# Nanobody swaps against a DUF2185 domain

The target was a DUF2185 domain-containing protein from Comamonadaceae.

Target sequence: MTWNFLQPRNLAVITTNRVVAGENEVLHVSHDEDDGGWQFLDGAAFAEADALVVGLGRMIDSDPTLAELADLPEGFVAKRRSKSDAWVRERRV

Starting nanobody, numbered sequentially along the chain: QVQLVESGGGLVQVGGSLRLSCVVSGSAFDRAVIGWYRQAPGKRREMVADIFADGDPNYAGSVKGRFTISRDNAKKTSYLQMNNVKPEDTGVYYCRLLTWRKYWGQGTQVTVSS

Folding the sequences together gives this model.
Amino acid sequence: MTWNFLQPRNLAVITTNRVVAGENEVLHVSHDEDDGGWQFLDGAAFAEADALVVGLGRMIDSDPTLAELADLPEGFVAKRRSKSDAWVRERRV
Amino acid sequence: QVQLVESGGGLVQVGGSLRLSCVVSGSAFDRAVIGWYRQAPGKRREMVADIFADGDPNYAGSVKGRFTISRDNAKKTSYLQMNNVKPEDTGVYYCRLLTWRKYWGQGTQVTVSS
């Protein structure tokens, strides 16, 4: 698989236990300005106990459709209604 | 409630060494990623190094071979050993804790003099 992200596979990113378990899809992705980091979330509210920090590569390996977002600029979010729907990108205000 | 306190900054001569420390309180540390960012005047904050709870580190290319990040999970502390420092290493060094949120310290100044 071709790695298209500027960041390395072991970049630490935020996600949730439900996403990693395959119970929920990744529907909200952010590329943050403050540290250049990424978050991969299902769009639902979550508590501290639900959060996981994993390597970026693990997220892409588990859901290859996320690779499309490799060019998402810092300060932007991408949202979709389901794994089969197109991403809508917008600047985070 | 969550606090990150950096220490060890100061004046250091080109080619010298300095060790920074970051002590974390008020948060779980055992699954967290802890790291160091720096900001020079007029520039954007940049990643220097970070380290997963299992000890797996990442380094910016500009510091590889010169800086070493480590962590002591029992003390909830990260260390940044800065060796062979250069003028471009001058800046404010911030500790960052990544858990379910991002937590930042107040920063410690490092000034490299010739």

Every structure and outcome here was computed, and no binding was measured.

## CDR1, CDR3 and the target's acidic residues

The S27N mutant was predicted to diminish binding sharply relative to the starting nanobody, which served as the first reference. Ser27, in the binder's CDR1, had only grazed the target's Glu48, and the larger asparagine found no lasting partner. Over in CDR3, Trp100 also lost its contact with the target's Ala47. These modest changes did not readily explain so large a drop.

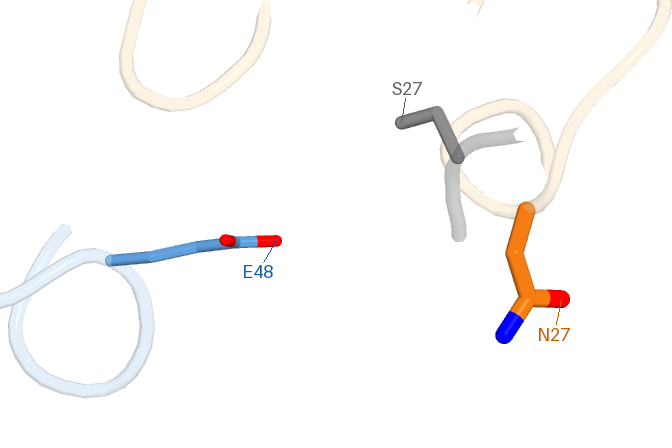
The S27N swap beside target Glu48, with the old side chain in gray, the new one in orange and target residues in blue. Throughout, dashed lines are the polar contacts of just the one model drawn; the text follows the consensus of the predictions, so the two can differ.

W100Y was also predicted to diminish binding greatly. The binder's Trp100 had rested against the target's Ala47 and Glu48, whereas tyrosine reached only Glu48. The hydrogen bond from binder Arg31 to the backbone of target Ala51 disappeared too. Tyrosine's single ring probably covered too little of this surface to replace the broader indole.

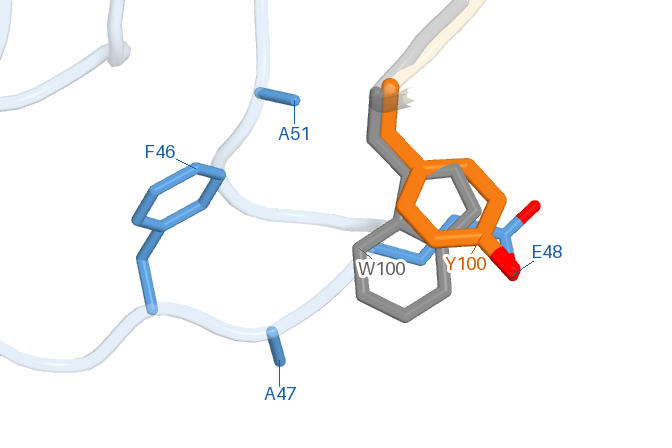
W100Y with target Phe46, Ala47, Glu48 and Ala51.

For R31L/R96D/K102R, the prediction was diminished binding. Leu31 in CDR1 could not make arginine's hydrogen bond to the target's Ala51 backbone, and Asp96 in CDR3 gave up the salt bridge to target Asp35. The binder's Lys102 had paired with target Asp32, Asp34 and Asp35, but arginine there held only Asp35. Binder Trp100 also left Ala47.

New hydrogen bonds formed from binder Tyr37 and Arg44 to the target backbone at Asp35 and Glu33, and from the binder's Pro57 backbone to target Asn10. They apparently did not make up for the losses, though no single swap could be blamed.

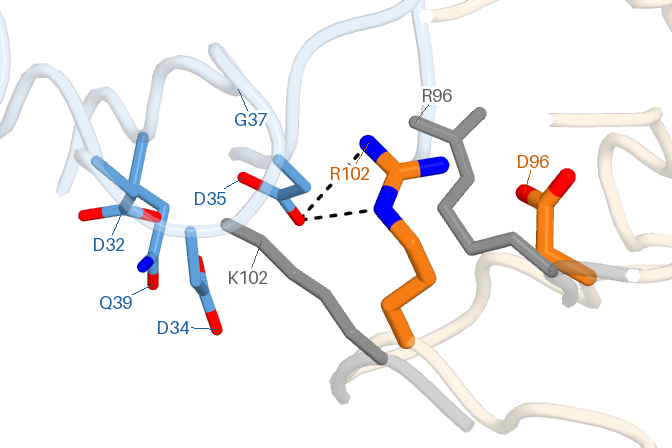
K102R and R96D with target Asp32, Asp34, Asp35 and Gln39.

A steep fall in predicted binding followed R96K/L98E, both in CDR3. The mutant could not be placed reliably on the target, so only the old contacts offered clues. Binder Arg96 had formed a salt bridge with Asp35, and Leu98 had sat on the target's nonpolar Ala12, Ile14 and Val53. Lysine preserved the charge at 96, while glutamate brought a charge to a hydrophobic patch, where shedding water is costly. That made L98E the likelier culprit, although it was not tested alone.

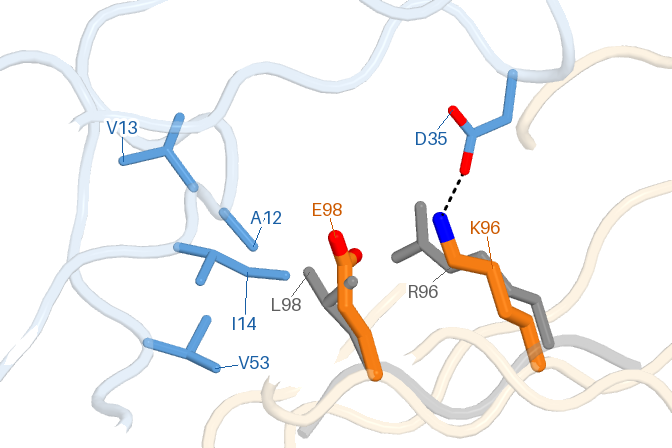
L98E and R96K with target Ala12, Ile14, Asp35 and Val53.

## CDR2 and CDR3 along the strands and the aspartate loop

F52Y/P57T/R101Y was predicted to diminish binding markedly. In CDR2, Phe52 had lain against the target's Ala12 and Val54. Tyrosine contacted Asn10 and Ala12 instead and hydrogen-bonded to their backbones, leaving Val54. Thr57 brushed target Asn10 much as proline had, while Tyr101 in CDR3 lost arginine's faint contact with target Ile14.

Elsewhere, binder Arg31 lost its bond to Ala51, and binder Val33 came away from Val53. The added hydrogen bonds had thus come with less nonpolar contact, which may have been a poor trade.

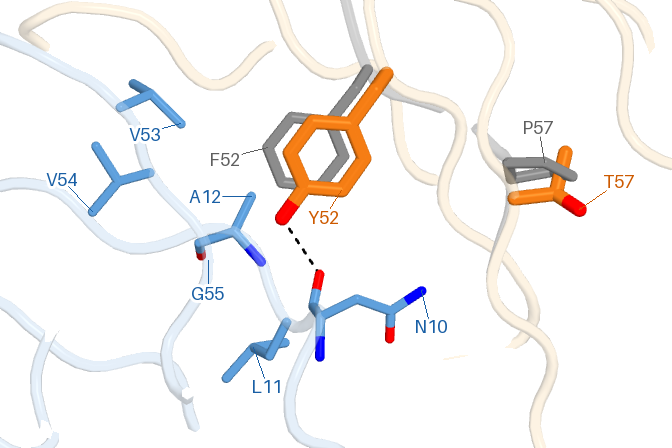
F52Y and P57T with target Asn10, Ala12, Val53 and Val54.

F52W/R101Y likewise left predicted binding much diminished. Locally, the binder's Trp52 looked well suited: it spread over target Ala12, Val53, Val54 and Gly55 and hydrogen-bonded to the Asn10 backbone. Tyr101 again made no stable contact, however, and the binder lost the contacts of Arg31 with Ala51, Val33 with Val53 and Trp100 with Ala47. Suspicion fell on R101Y, which this mutant shared with the previous one. It removed a positive charge from a binder facing an acidic target, but its effect was not isolated.

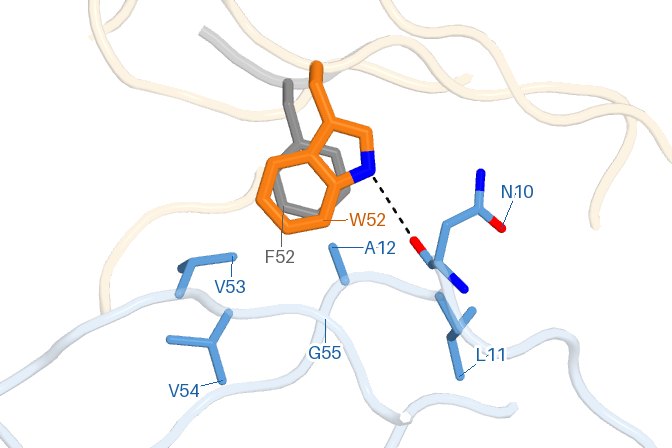
F52W with target Asn10, Ala12, Val53, Val54 and Gly55.

On its own, K102H was predicted to diminish binding severely, and no trustworthy bound arrangement emerged. The binder's Lys102 had reached from CDR3 into the cluster of target Asp32, Asp34 and Asp35. Histidine is shorter and mostly uncharged at neutral pH. Together with the narrower contacts of Arg102 seen earlier, this suggested that the site needed both a positive charge and lysine's slim, flexible shape.

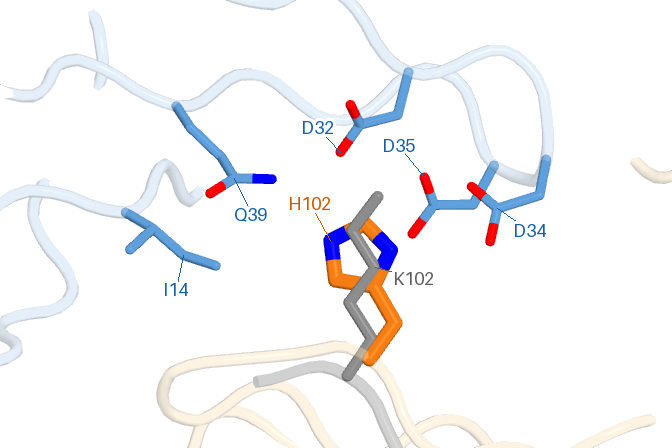
K102H with target Asp32, Asp34, Asp35 and Gln39.

With D56N/R96E, predicted binding again diminished by a wide margin. Position 56 in CDR2 only skimmed the target's Asn10, whether as aspartate or asparagine. Glu96 in CDR3 stayed against target Asp35, putting like charges together where arginine had formed a salt bridge. Losing that attraction and adding repulsion was the most plausible cause.

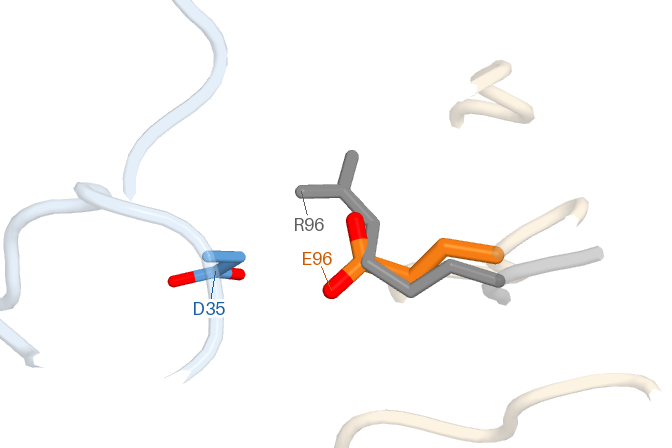
R96E beside target Asp35.

A28I/F29L/F52W was predicted to boost binding, and it became the reference. Neither CDR1 position held a persistent contact with the target before or after the swaps. Trp52 in CDR2 again extended phenylalanine's footprint from target Ala12 and Val54 to Val53 and Gly55, with a hydrogen bond to the Asn10 backbone. Binder Asp56 gained a hydrogen bond to Asn10, while binder Val33 lost touch with Val53.

Tryptophan suited this site chemically, offering a wide nonpolar face and a ring NH that can donate a hydrogen bond. Yet the same swap had fared badly alongside R101Y, so its value may have depended on its company, and the CDR1 swaps could have contributed by reshaping their loop.

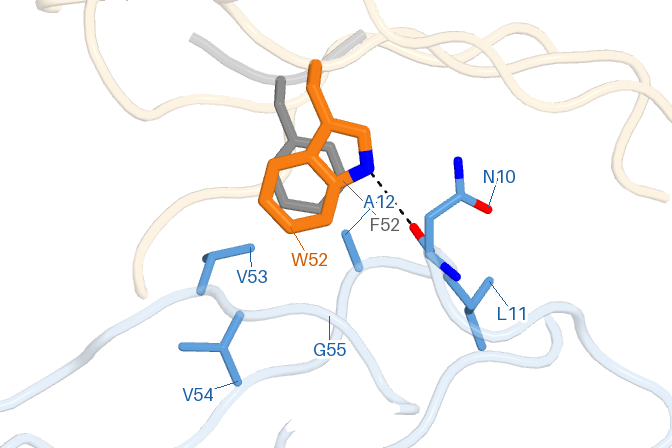
F52W with target Asn10, Ala12, Val53, Val54 and Gly55.

V33T/W52R/K102R was predicted to diminish binding heavily against this new reference. Its position on the target was too uncertain for new contacts to be read. Val33 in CDR1 had touched target Ala12, and Trp52 had covered the neighbouring nonpolar surface, so threonine and arginine both brought polar groups to a hydrophobic site. The mutant also replaced Lys102, the partner of the target's aspartate cluster. Any of these swaps could have contributed.

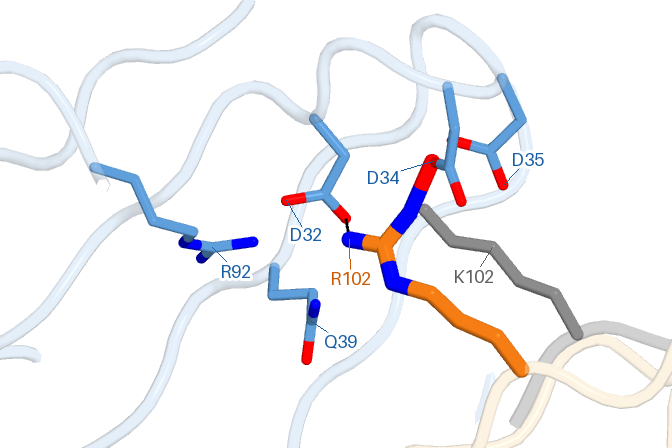
K102R with target Asp32, Asp34, Asp35 and Gln39.

## CDR1 and the neighbouring loops

Exchanging adjacent CDR1 charges, D30R/R31D, gave a predicted boost in binding, and the mutant took over as the reference. In the outgoing reference, binder Asp30 had no regular partner and Arg31 only brushed the target's Leu52. The new Arg30 hydrogen-bonded to the backbone of target Ala51, while Asp31 made no lasting contact. Net charge was unchanged, so the gain probably came from placing arginine where it could better reach the target backbone.

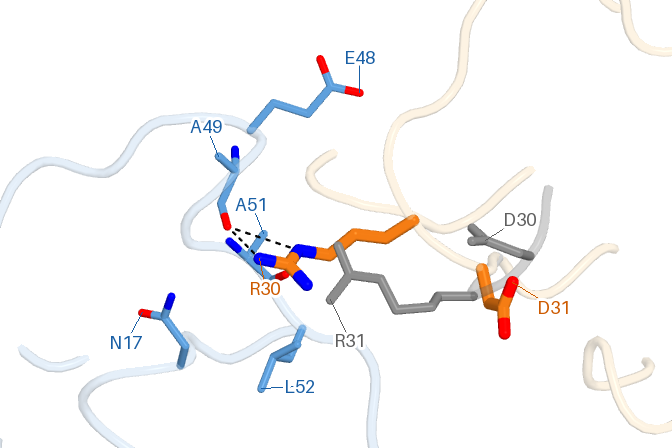
D30R and R31D, with the old binder laid onto the new pose, near target Glu48, Ala49, Ala51 and Leu52.

R96E/L98A was predicted to diminish binding drastically, and it yielded no dependable model of the complex. The binder's Arg96 had lain against target Asp35 in a salt bridge, and Leu98 had covered Ala12, Ile14 and Val53. Glutamate reversed the charge, and alanine was presumably too small to fill leucine's place. Their separate costs could not be distinguished.

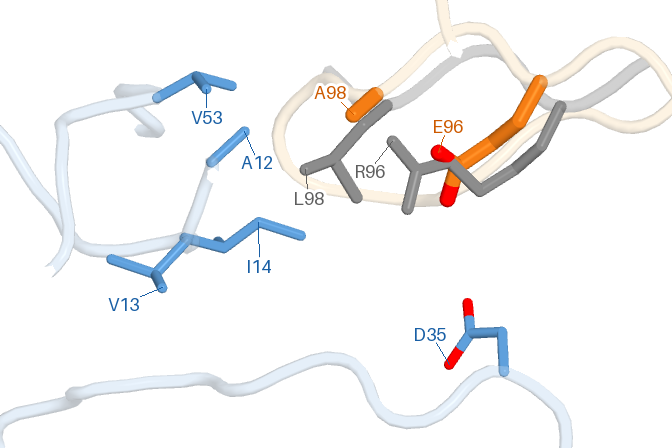
L98A and R96E with target Ala12, Ile14, Asp35 and Val53.

The single swap A32G was predicted to boost binding and was carried forward in the reference. Neither alanine nor glycine at this CDR1 position held onto the target, but binder Arg30 gained a hydrogen bond to the backbone of target Glu48. Glycine allows backbone angles that are unfavorable for other residues, so it may have let the loop settle into a better position.

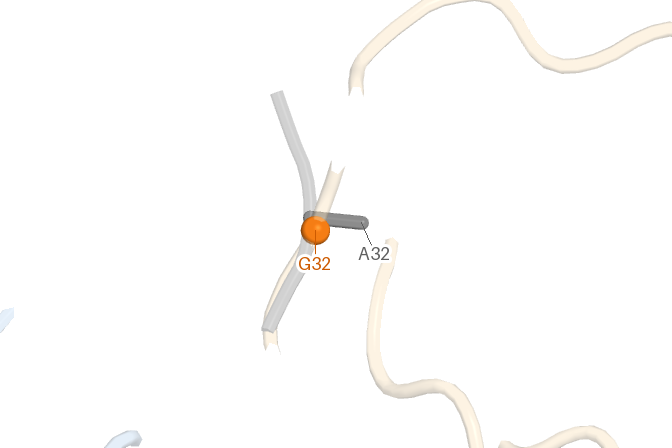
The A32G swap, with no target residue close enough to be drawn.

Repeated on this background, W100Y was once more predicted to diminish binding substantially. Tyrosine in CDR3 again kept target Glu48 and lost Ala47. CDR1 loosened as well: binder Leu29, which touched the target in this reference, lost its backbone hydrogen bond to Glu48 and its contact with Ala49, and Arg30 lost its bond to the Glu48 backbone. Both W100Y mutants disturbed CDR1, suggesting that Trp100 helped to hold that loop against the target.

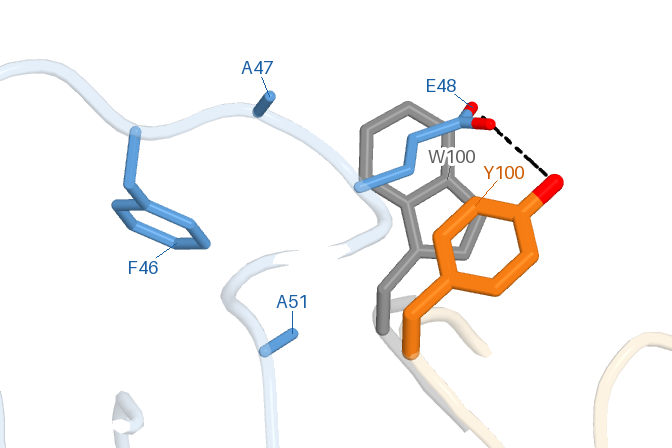
W100Y with target Phe46, Ala47, Glu48 and Ala51.

Predicted binding diminished with L29Q/R30G/W52F. The binder's Gln29 kept leucine's contacts with target Glu48 and Ala49 and added a hydrogen bond to the Ala49 backbone. Gly30, however, lost arginine's hydrogen bonds to the backbones of Glu48, Ala49 and Ala51. Phe52 drew back to target Ala12 and Val54 and lost the bond to Asn10, although binder Val33 regained Val53. The losses at 30 and 52 seemed the likelier explanation.

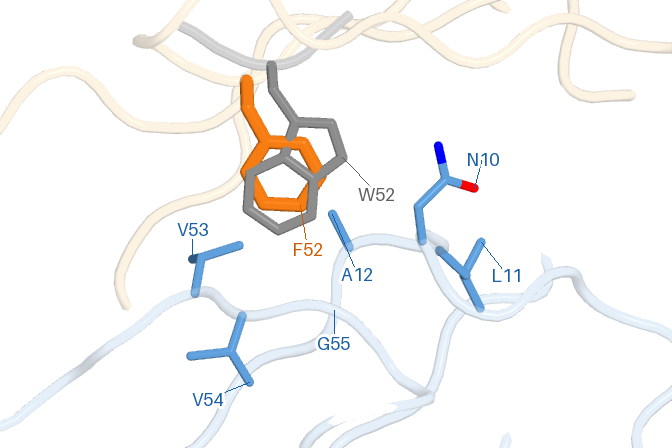
W52F with target Asn10, Ala12, Val53, Val54 and Gly55.

N58V was predicted to leave binding about the same, so the reference kept asparagine. Asn58 in CDR2 had hydrogen-bonded to the target's Asn10, whereas valine nestled against Pro8 and Asn10. Nonpolar contact apparently offset the lost hydrogen bond.

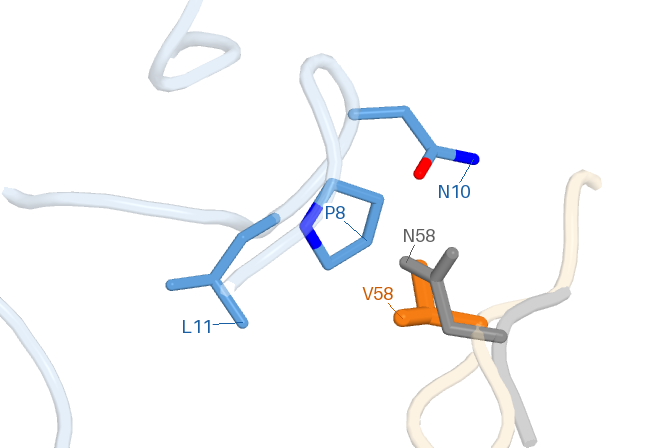
N58V with target Pro8, Asn10 and Leu11.

## The whole interface

The best design overall carried A28I/F29L/D30R/R31D/A32G/F52W. Its interface was modelled with confidence, and its predicted binding was far stronger than that of the starting nanobody.

Final sequence: QVQLVESGGGLVQVGGSLRLSCVVSGSILRDGVIGWYRQAPGKRREMVADIWADGDPNYAGSVKGRFTISRDNAKKTSYLQMNNVKPEDTGVYYCRLLTWRKYWGQGTQVTVSS

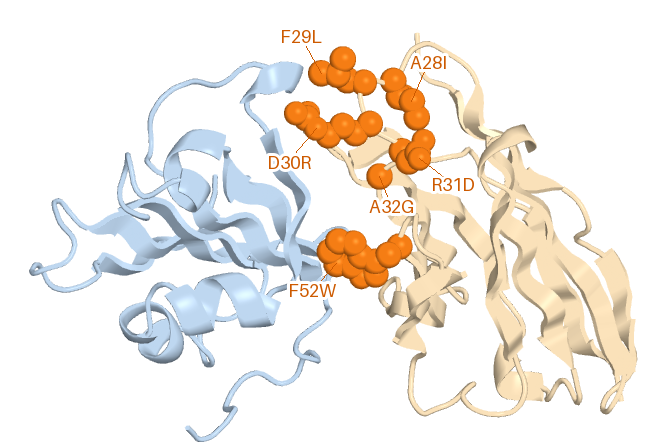
The final complex, with the target in pale blue, the binder in pale orange and side chains that differ from the start as orange spheres.

The predictions favored positive charge facing the target's aspartate loop, with binder Arg96 on Asp35 and Lys102 among Asp32, Asp34 and Asp35. In the framework, Tyr37 and Trp104 flanked that loop, and Arg44 paired with target Glu74, though none of these was varied. On the nonpolar strands, the predictions favored hydrophobic side chains: binder Leu98 over Ala12, Ile14 and Val53, Val33 beside Ala12, and Trp52 across Ala12 and Val53 to Gly55.

Along the target's stretch from Ala47 to Ala51, the favored arrangement combined the broad ring of binder Trp100, Leu29 against Glu48 and Ala49, and Arg30 bonding to the backbone, apparently helped by a flexible Gly32. Position 58 accepted either asparagine or valine.

The clearest swaps to avoid were S27N, W100Y and K102H, each predicted to be costly alone. Evidence from combined swaps also weighed against acidic residues at 96, a charged or small residue at 98, arginine at 52 or 102, and tyrosine at 101.